Interviewer: The target is a PilT protein domain protein from Selenomonas: MMRILLDTNLLLDYLTEREPFYQAAYRIVLGCKNRDYEGIVAAHSIVDMFYILRKHFTNSERRKLLLAFFEILQVEAVDGEKLCTALKNGMFADFEDCLQVECAKSAAADFIITRNAKDYALSDVPILSPEQFVEKFGG

The starting binder is a nanobody: EVQLVESGGGLVQPGGSLTLSCAASGFISSIIYIAWYRQAPGKKRELVAFITNVGRTNYMDSVKGRFTISRDNAKNSVYLQMNSLRAEDTAVYYCAASLVDEVSNSWGQGTLVTVSS

Structure prediction before any mutation:
Amino acid sequence: MMRILLDTNLLLDYLTEREPFYQAAYRIVLGCKNRDYEGIVAAHSIVDMFYILRKHFTNSERRKLLLAFFEILQVEAVDGEKLCTALKNGMFADFEDCLQVECAKSAAADFIITRNAKDYALSDVPILSPEQFVEKFGG
Amino acid sequence: EVQLVESGGGLVQPGGSLTLSCAASGFISSIIYIAWYRQAPGKKRELVAFITNVGRTNYMDSVKGRFTISRDNAKNSVYLQMNSLRAEDTAVYYCAASLVDEVSNSWGQGTLVTVSS
């Protein structure tokens, strides 16, 4: 079964129904729910989303929304080894994106799905945009 | 822009083997993965297998253990080794490349595989 890591912004686009990105994000999350492929999210993305979503949802609502992802997605742990590897990678411009790549590698993801492909230019894991993924694999 | 040329199709008996080739040319540095699709008459085109630019492979369940996708970077070619062929493997097989920043695949013209006694 194909395995995809969903970056933080894709899941935020889904949860906030942010146009024009929502339609592809919705179809991807629906495919994960239907087990058409295995969806993965890095643990630090859960923490980031809890903070960011305070602008859209109450504390109770955010807890419910993020807990629902544990039923749909595999949550990949962030351990000291991943953090250390990402901190040592001085060629990668954004530490947090580098950490997404380390999580994708550890979880054996086939692709990272992100609308910000240029931020992942040095990724060892292939990158697809949400629209590319839907066109190529979304049926 | 990338061009893909498939070869290796033909007629084979059930239980037989074929190797399909997909030769890529043009702006090949932009390829994220190469995939094989197949389309039987009256059926939707379906993904068979893919290989990423870092060598990860994936297969549809019905071909796992029978088909092997591989890549020869020196020849810019991807191969599909098909073993233990069955009548239901009869289809036109298409090579497709996914390119950086393009929503649609680049497609080859297809090669026919017929499994018949």
């Amino acid at each position: 079964m194909m395995r995809i890591l969903l970056d933080t912004n894709l899941l935020l686009d889904y949860l906030t129904e942010r146009e024009p990105f929502y339609q592809a994000a919705y179809r991807i999350v629906l495919g994960c729910k239907n087990r058409d492929y295995e969806g993965i999210v890095a643990a630090h993305s859960i923490v980031d989303m809890f903070y960011i979503l305070r602008k859209h949802f109450t504390n109770s609502e955010r807890r419910k929304l993020l807990l629902a992802f544990f039923e749909i997605l595999q949550v990949e742990a962030v351990d000291g080894e991943k953090l250390c590897t990402a901190l040592k990678n001085g060629m990668f411009a954004d530490f947090e994106d580098c950490l997404q790549v380390e999580c994708a590698k550890s979880a054996a993801a086939d692709f990272i799905i992100t609308r910000n492909a240029k931020d992942y230019a040095l990724s060892d894991v292939p990158i697809l945009s949400p629209e590319q993924f839907v066109e190529k694999f979304g049926g | 822009e990338v061009q893909l040329v498939e070869s290796g199709g033909g007629l084979v008996q059930p239980g037989g083997s074929l190797t399909l080739s997909c030769a890529a040319s043009g702006f090949i540095s932009s390829i994220i993965y190469i995939a094989w699709y197949r389309q039987a008459p009256g059926k939707k085109r379906e993904l068979v297998a893919f290989i990423t630019n870092v060598g990860r492979t994936n297969y549809m369940d019905s071909v796992k253990g029978r088909f092997t996708i591989s890549r020869d970077n020196a020849k810019n070619s991807v191969y599909l080794q098909m073993n233990s062929l069955r009548a239901e493997d009869t289809a036109v097989y298409y090579c497709a490349a996914s390119l950086v920043d393009e929503v649609s695949n680049s497609w080859g013209q297809g090669t026919l595989v017929t499994v018949s006694s």

Where do they meet?

Designer: At target loops that include Met2, Ala108, Asp110, Pro126 and Leu128, the strand residue Phe111, and a helical stretch bearing Gln132, Glu135, Lys136 and Phe137. The nanobody uses its three binding loops, CDR1 to CDR3, and some framework. Numbering is sequential along each chain, not by an antibody scheme. Every structure and binding effect described here is computed, not measured.

Interviewer: The first round swaps a residue in the binder's CDR3, p.Val103Leu. What happens?

Designer: It is predicted to be helpful, and this design becomes the incumbent, the best so far, on which the next swap is made. Valine rests against target Glu135 while its backbone hydrogen-bonds to Lys136. Leucine keeps both contacts and also reaches Glu131 and Gln132, so its extra carbon probably covers more of the helix.

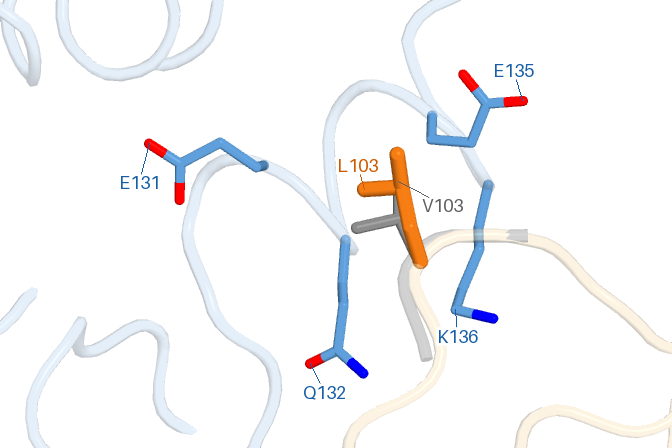
The p.Val103Leu swap, with the old side chain gray, the new one orange, and target Glu131, Gln132, Glu135 and Lys136 blue. Each close-up shows one of several predicted models, with close polar atoms joined by dashes; only those that persist from model to model count as bonds in the text.

Interviewer: And p.Arg56Leu, in CDR2?

Designer: That is predicted to be very harmful. Arginine forms a salt bridge with target Asp110 and hydrogen bonds to the backbone of Ala108 and Ala109. Leucine's side chain can do neither, which may explain why the binder has no reliable placement.

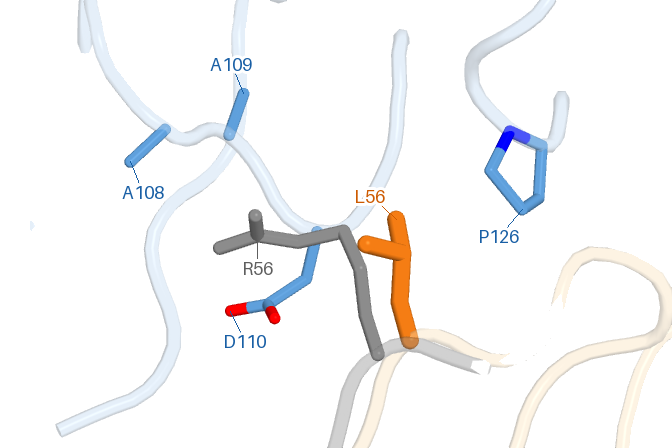
The p.Arg56Leu swap beside target Ala108, Ala109, Asp110 and Pro126.

Interviewer: What about p.Asn105Asp, in CDR3?

Designer: It too is predicted to be very harmful. Asparagine hydrogen-bonds to target Lys136. A negative charge might seem a good partner for lysine, but the modelled complex becomes uncertain, leaving no contacts to explain why.

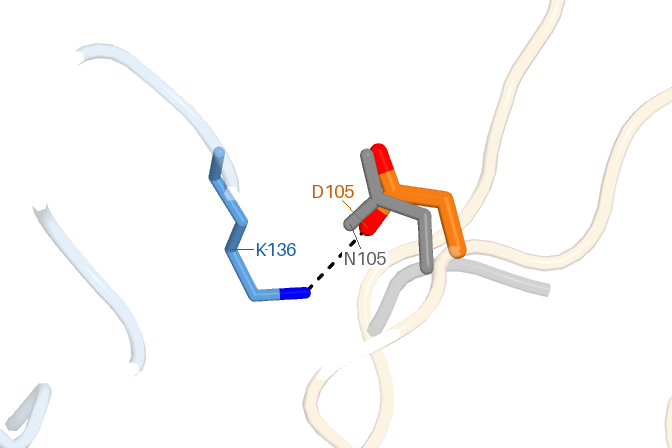
The p.Asn105Asp swap with target Lys136.

Interviewer: How does p.Ile32Met fare in CDR1?

Designer: Severely harmful, by prediction. Isoleucine only grazes target Phe111, Pro126, Ile127 and Leu128, yet with methionine no dependable binding arrangement emerges. A longer, more flexible chain may suit this hydrophobic patch poorly.

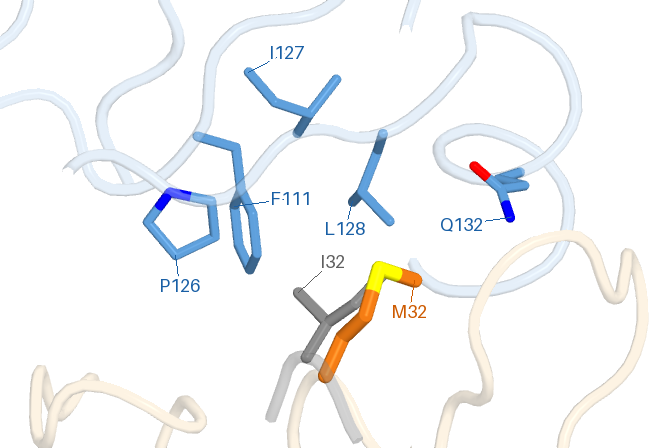
The p.Ile32Met swap near target Phe111, Pro126, Ile127 and Leu128.

Interviewer: And p.Ile28Thr, in the same loop?

Designer: This one is predicted to be helpful and joins Leu103 in the incumbent. Neither residue holds a lasting contact with the target, so the effect is presumably indirect. Binder Ile32 now settles against target Phe111 and Leu128, and binder Ser104 gains a hydrogen bond to target Glu135, while binder Asn105 loses its bond to target Lys136.

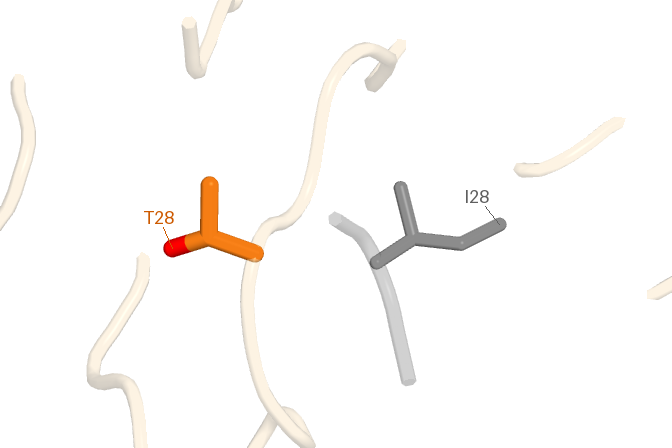
The p.Ile28Thr swap, with the old binder laid onto the new pose.

Interviewer: What does p.Leu99Gln do in CDR3?

Designer: It is predicted to be harmless but brings no gain, so leucine stays. Both side chains, one oily and one polar, leave this position just brushing target Gln132.

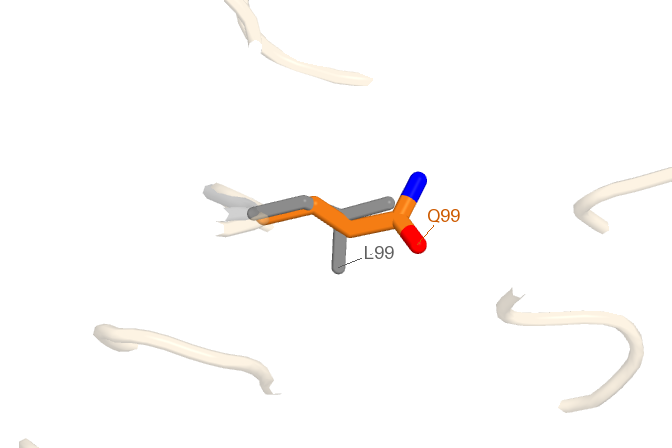
A close-up of p.Leu99Gln.

Interviewer: And p.Tyr33Gln, in CDR1?

Designer: The swap is predicted to be very harmful. Tyrosine lies against target Phe111, Lys136 and Phe137, and with glutamine the binder cannot be placed confidently. The two phenylalanines probably need the broad surface that an aromatic ring offers.

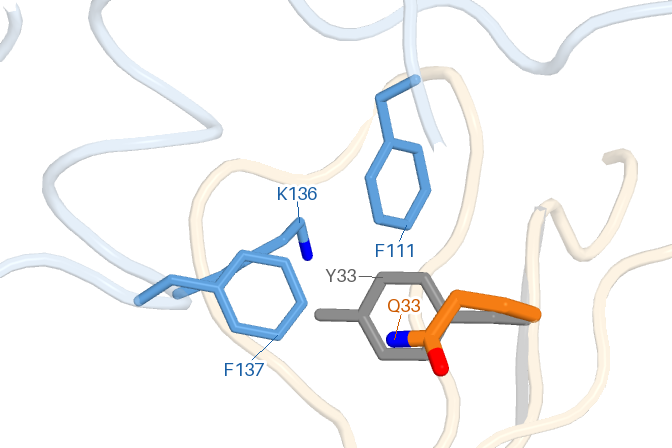
The p.Tyr33Gln swap among target Phe111, Lys136 and Phe137.

Interviewer: What comes of p.Val100Leu, in CDR3?

Designer: It is predicted to be harmful. Valine's faint contact with target Gln132 disappears, and binder Ile32 comes off target Phe111. The larger side chain may shift how the loops sit.

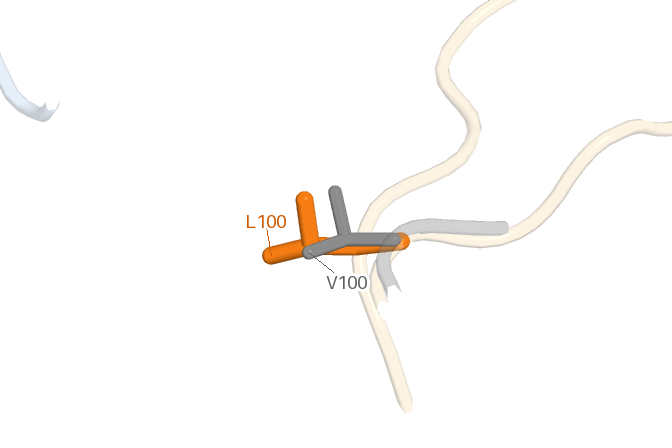
A close-up of p.Val100Leu.

Interviewer: And next door, p.Asp101Glu?

Designer: Predicted to be harmless, with no real change, so the incumbent stands. Both acids merely skim target Gln132. The backbone of binder Val100 gains a hydrogen bond to that residue without evident benefit.

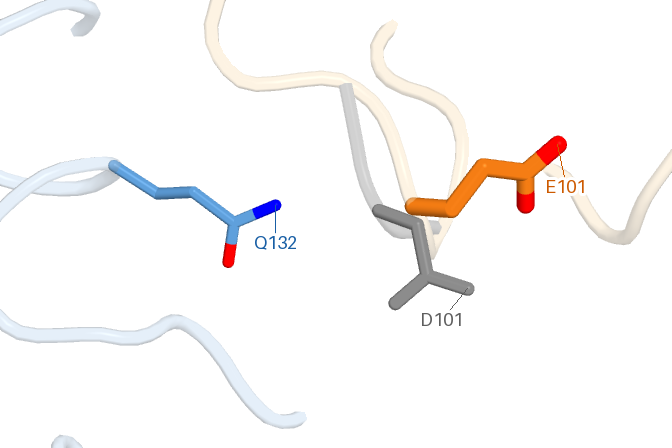
The p.Asp101Glu swap with target Gln132.

Interviewer: How about p.Ile32Leu, in CDR1?

Designer: That is predicted to be harmful. Isoleucine presses on target Phe111 and Leu128, whereas leucine keeps Leu128 but trades Phe111 for Pro126. The Val100 backbone bond appears here too, without compensating. Since the two side chains are isomers, shape seems to matter, as the methionine result also suggests.

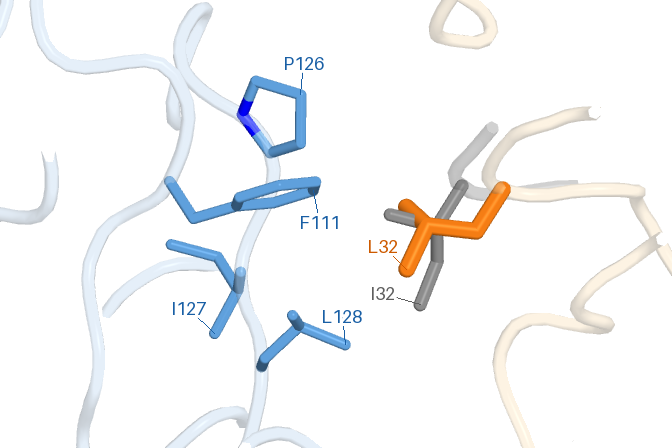
The p.Ile32Leu swap near target Phe111, Pro126, Ile127 and Leu128.

Interviewer: Back in CDR3, what of p.Leu99Asn?

Designer: The prediction is that it is harmful. Asparagine adds a glancing contact with target Lys136 to the one with Gln132. Binder Val100 gains its backbone bond, but binder Ser104 now leans on target Glu135 without hydrogen bonding. That loss may contribute; polarity alone is an unlikely cause, since glutamine is tolerated.

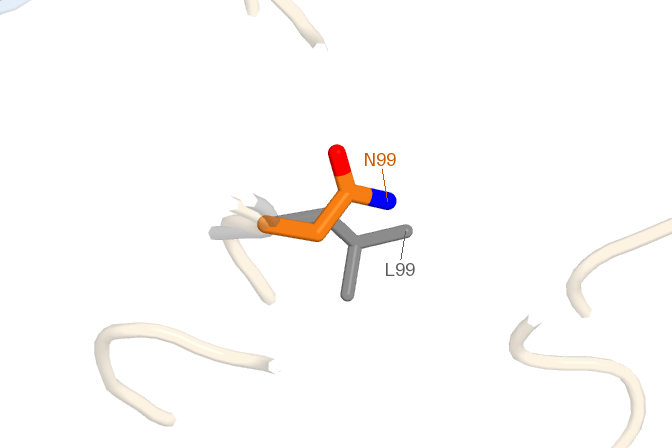
A close-up of p.Leu99Asn.

Interviewer: And p.Asn105Gln?

Designer: Also predicted to be harmful. The longer amide lies against target Lys136, which the incumbent's asparagine hardly reaches. Again binder Val100 gains its hydrogen bond and Ser104 loses its own, so closer contact with the lysine seems insufficient by itself.

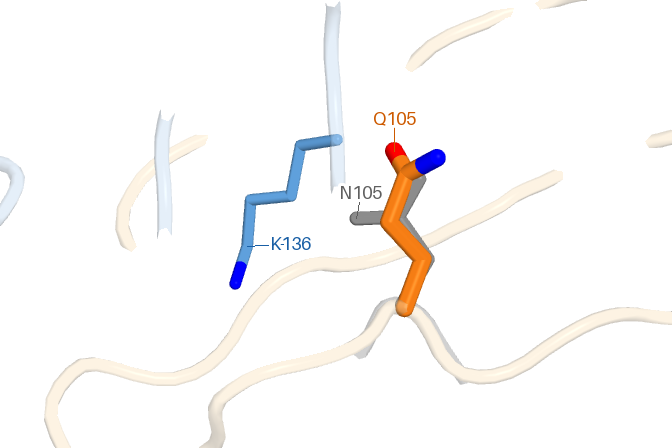
The p.Asn105Gln swap with target Lys136.

Interviewer: What about p.Asn105Trp?

Designer: Tryptophan is predicted to be very harmful. A light touch on target Lys136 gives way to a complex with no trustworthy geometry. The double ring may be too bulky here.

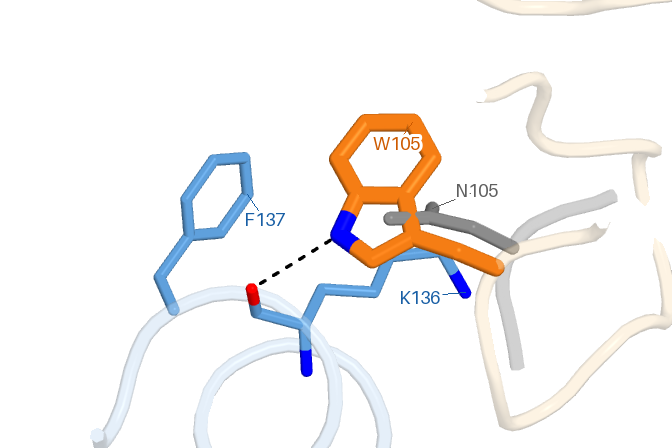
The p.Asn105Trp swap beside target Lys136 and Phe137.

Interviewer: And p.Asn105Tyr?

Designer: Tyrosine is predicted to be helpful, and it enters the incumbent alongside Thr28 and Leu103. It rests on target Lys136 where asparagine only grazes it, and a single ring may fit along the lysine's carbon chain better than an amide or a double ring. The gain could also come from wider shifts. Binder Tyr33 exchanges target Lys136 for Leu128, and the backbone of binder Leu99 bonds to target Gln132. Meanwhile, binder Ile32 leaves target Phe111, and binder Asn58 loses its hydrogen bond to target Asp110.

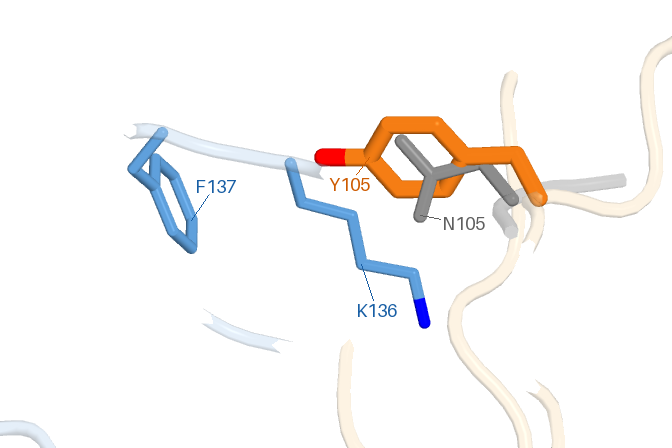
The p.Asn105Tyr swap beside target Lys136 and Phe137.

Interviewer: How does the round with p.Asn58Ile go, in CDR2?

Designer: That swap is predicted to be harmful. Asparagine sits against target Met2, while isoleucine sits against Asp110 instead. A hydrophobic side chain is probably a poor neighbour for that charged group.

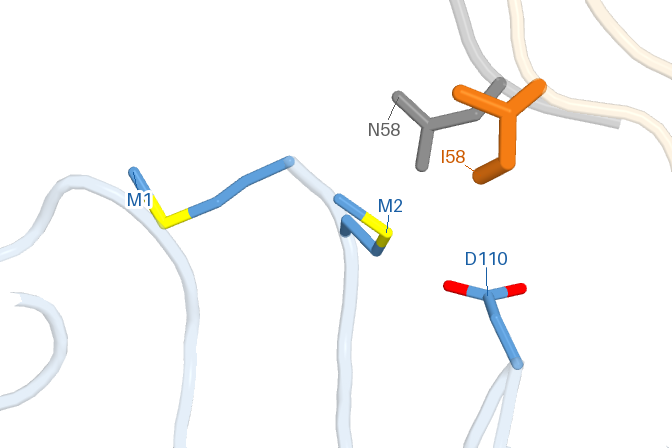
The p.Asn58Ile swap near target Met1, Met2 and Asp110.

Interviewer: And p.Leu103His, in CDR3?

Designer: It is predicted to be strongly harmful. Leucine spans target Glu131 and Glu135, with a backbone hydrogen bond to Lys136. Histidine keeps only Glu131, suggesting that its rigid, polar ring unsettles the loop's backbone too.

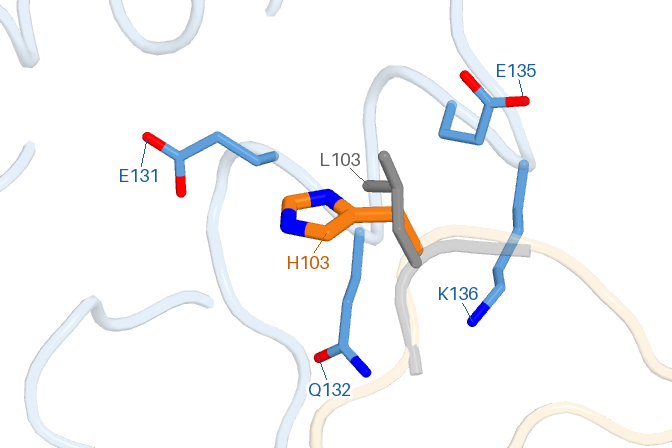
The p.Leu103His swap with target Glu131, Gln132, Glu135 and Lys136.

Interviewer: What about p.Leu103Asn?

Designer: Predicted to be harmful, though less so than histidine. Asparagine likewise retains only target Glu131, so the contacts don't explain the difference in severity. Both results point to an aliphatic side chain lying along the carbon stems of the glutamates.

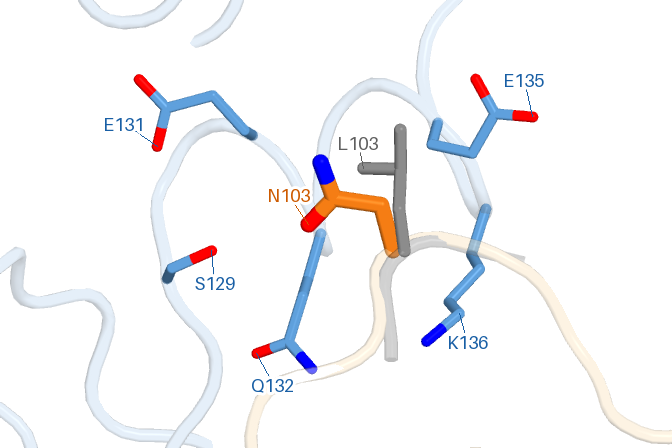
The p.Leu103Asn swap with target Ser129, Glu131, Gln132, Glu135 and Lys136.

Interviewer: And p.Tyr105Asp?

Designer: It is predicted to be very harmful. Aspartate replaces the ring's packing on target Lys136 with a salt bridge, and other contacts appear along the helix. However, binder Tyr33, Phe50 and Asn58 lose their contacts with target Leu128, Phe137 and Met2, respectively. The charge pair apparently cannot repay the lost packing.

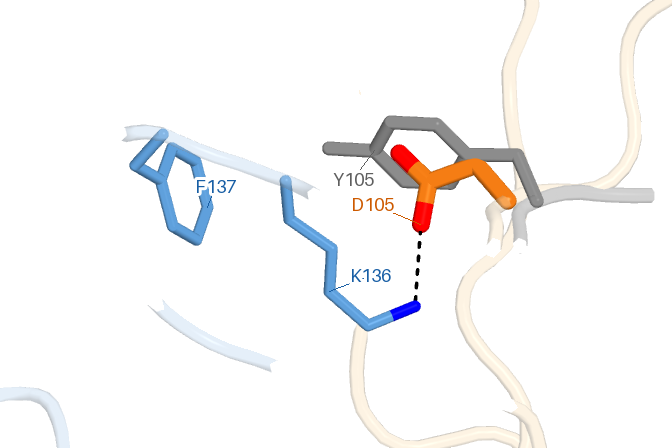
The p.Tyr105Asp swap beside target Lys136 and Phe137.

Interviewer: Which design comes out best overall?

Designer: The one carrying p.Ile28Thr/p.Val103Leu/p.Asn105Tyr. It is predicted to be far better than the start, with a confidently modelled interface. Its sequence is: EVQLVESGGGLVQPGGSLTLSCAASGFTSSIIYIAWYRQAPGKKRELVAFITNVGRTNYMDSVKGRFTISRDNAKNSVYLQMNSLRAEDTAVYYCAASLVDELSYSWGQGTLVTVSS

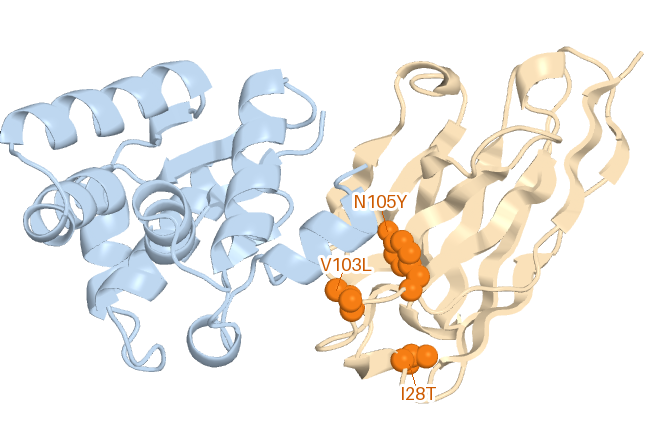
The whole final complex, with the target pale blue, the binder pale orange and the side chains that differ from the start as orange spheres.

Interviewer: So what does this target want from a binder?

Designer: The predictions favor aromatic cover over target Phe111 and Phe137, supplied by binder Tyr33 and by Phe50, which no swap tests. They favor isoleucine at binder position 32 against target Leu128, arginine at 56 to pair with target Asp110, and asparagine over isoleucine at 58. In CDR3, they favor leucine at 103 along the helix and tyrosine at 105 on target Lys136. Away from the interface, threonine is preferred to isoleucine at 28.

Binder positions 99 and 101 tolerate glutamine and glutamate respectively, but light contact does not guarantee freedom, as asparagine at 99 and leucine at 100 show. The predictions argue against removing the ring at 33, reshaping 32, putting leucine at 56 or polar residues at 103, and placing glutamine, tryptophan or aspartate at 105, even where aspartate makes a salt bridge.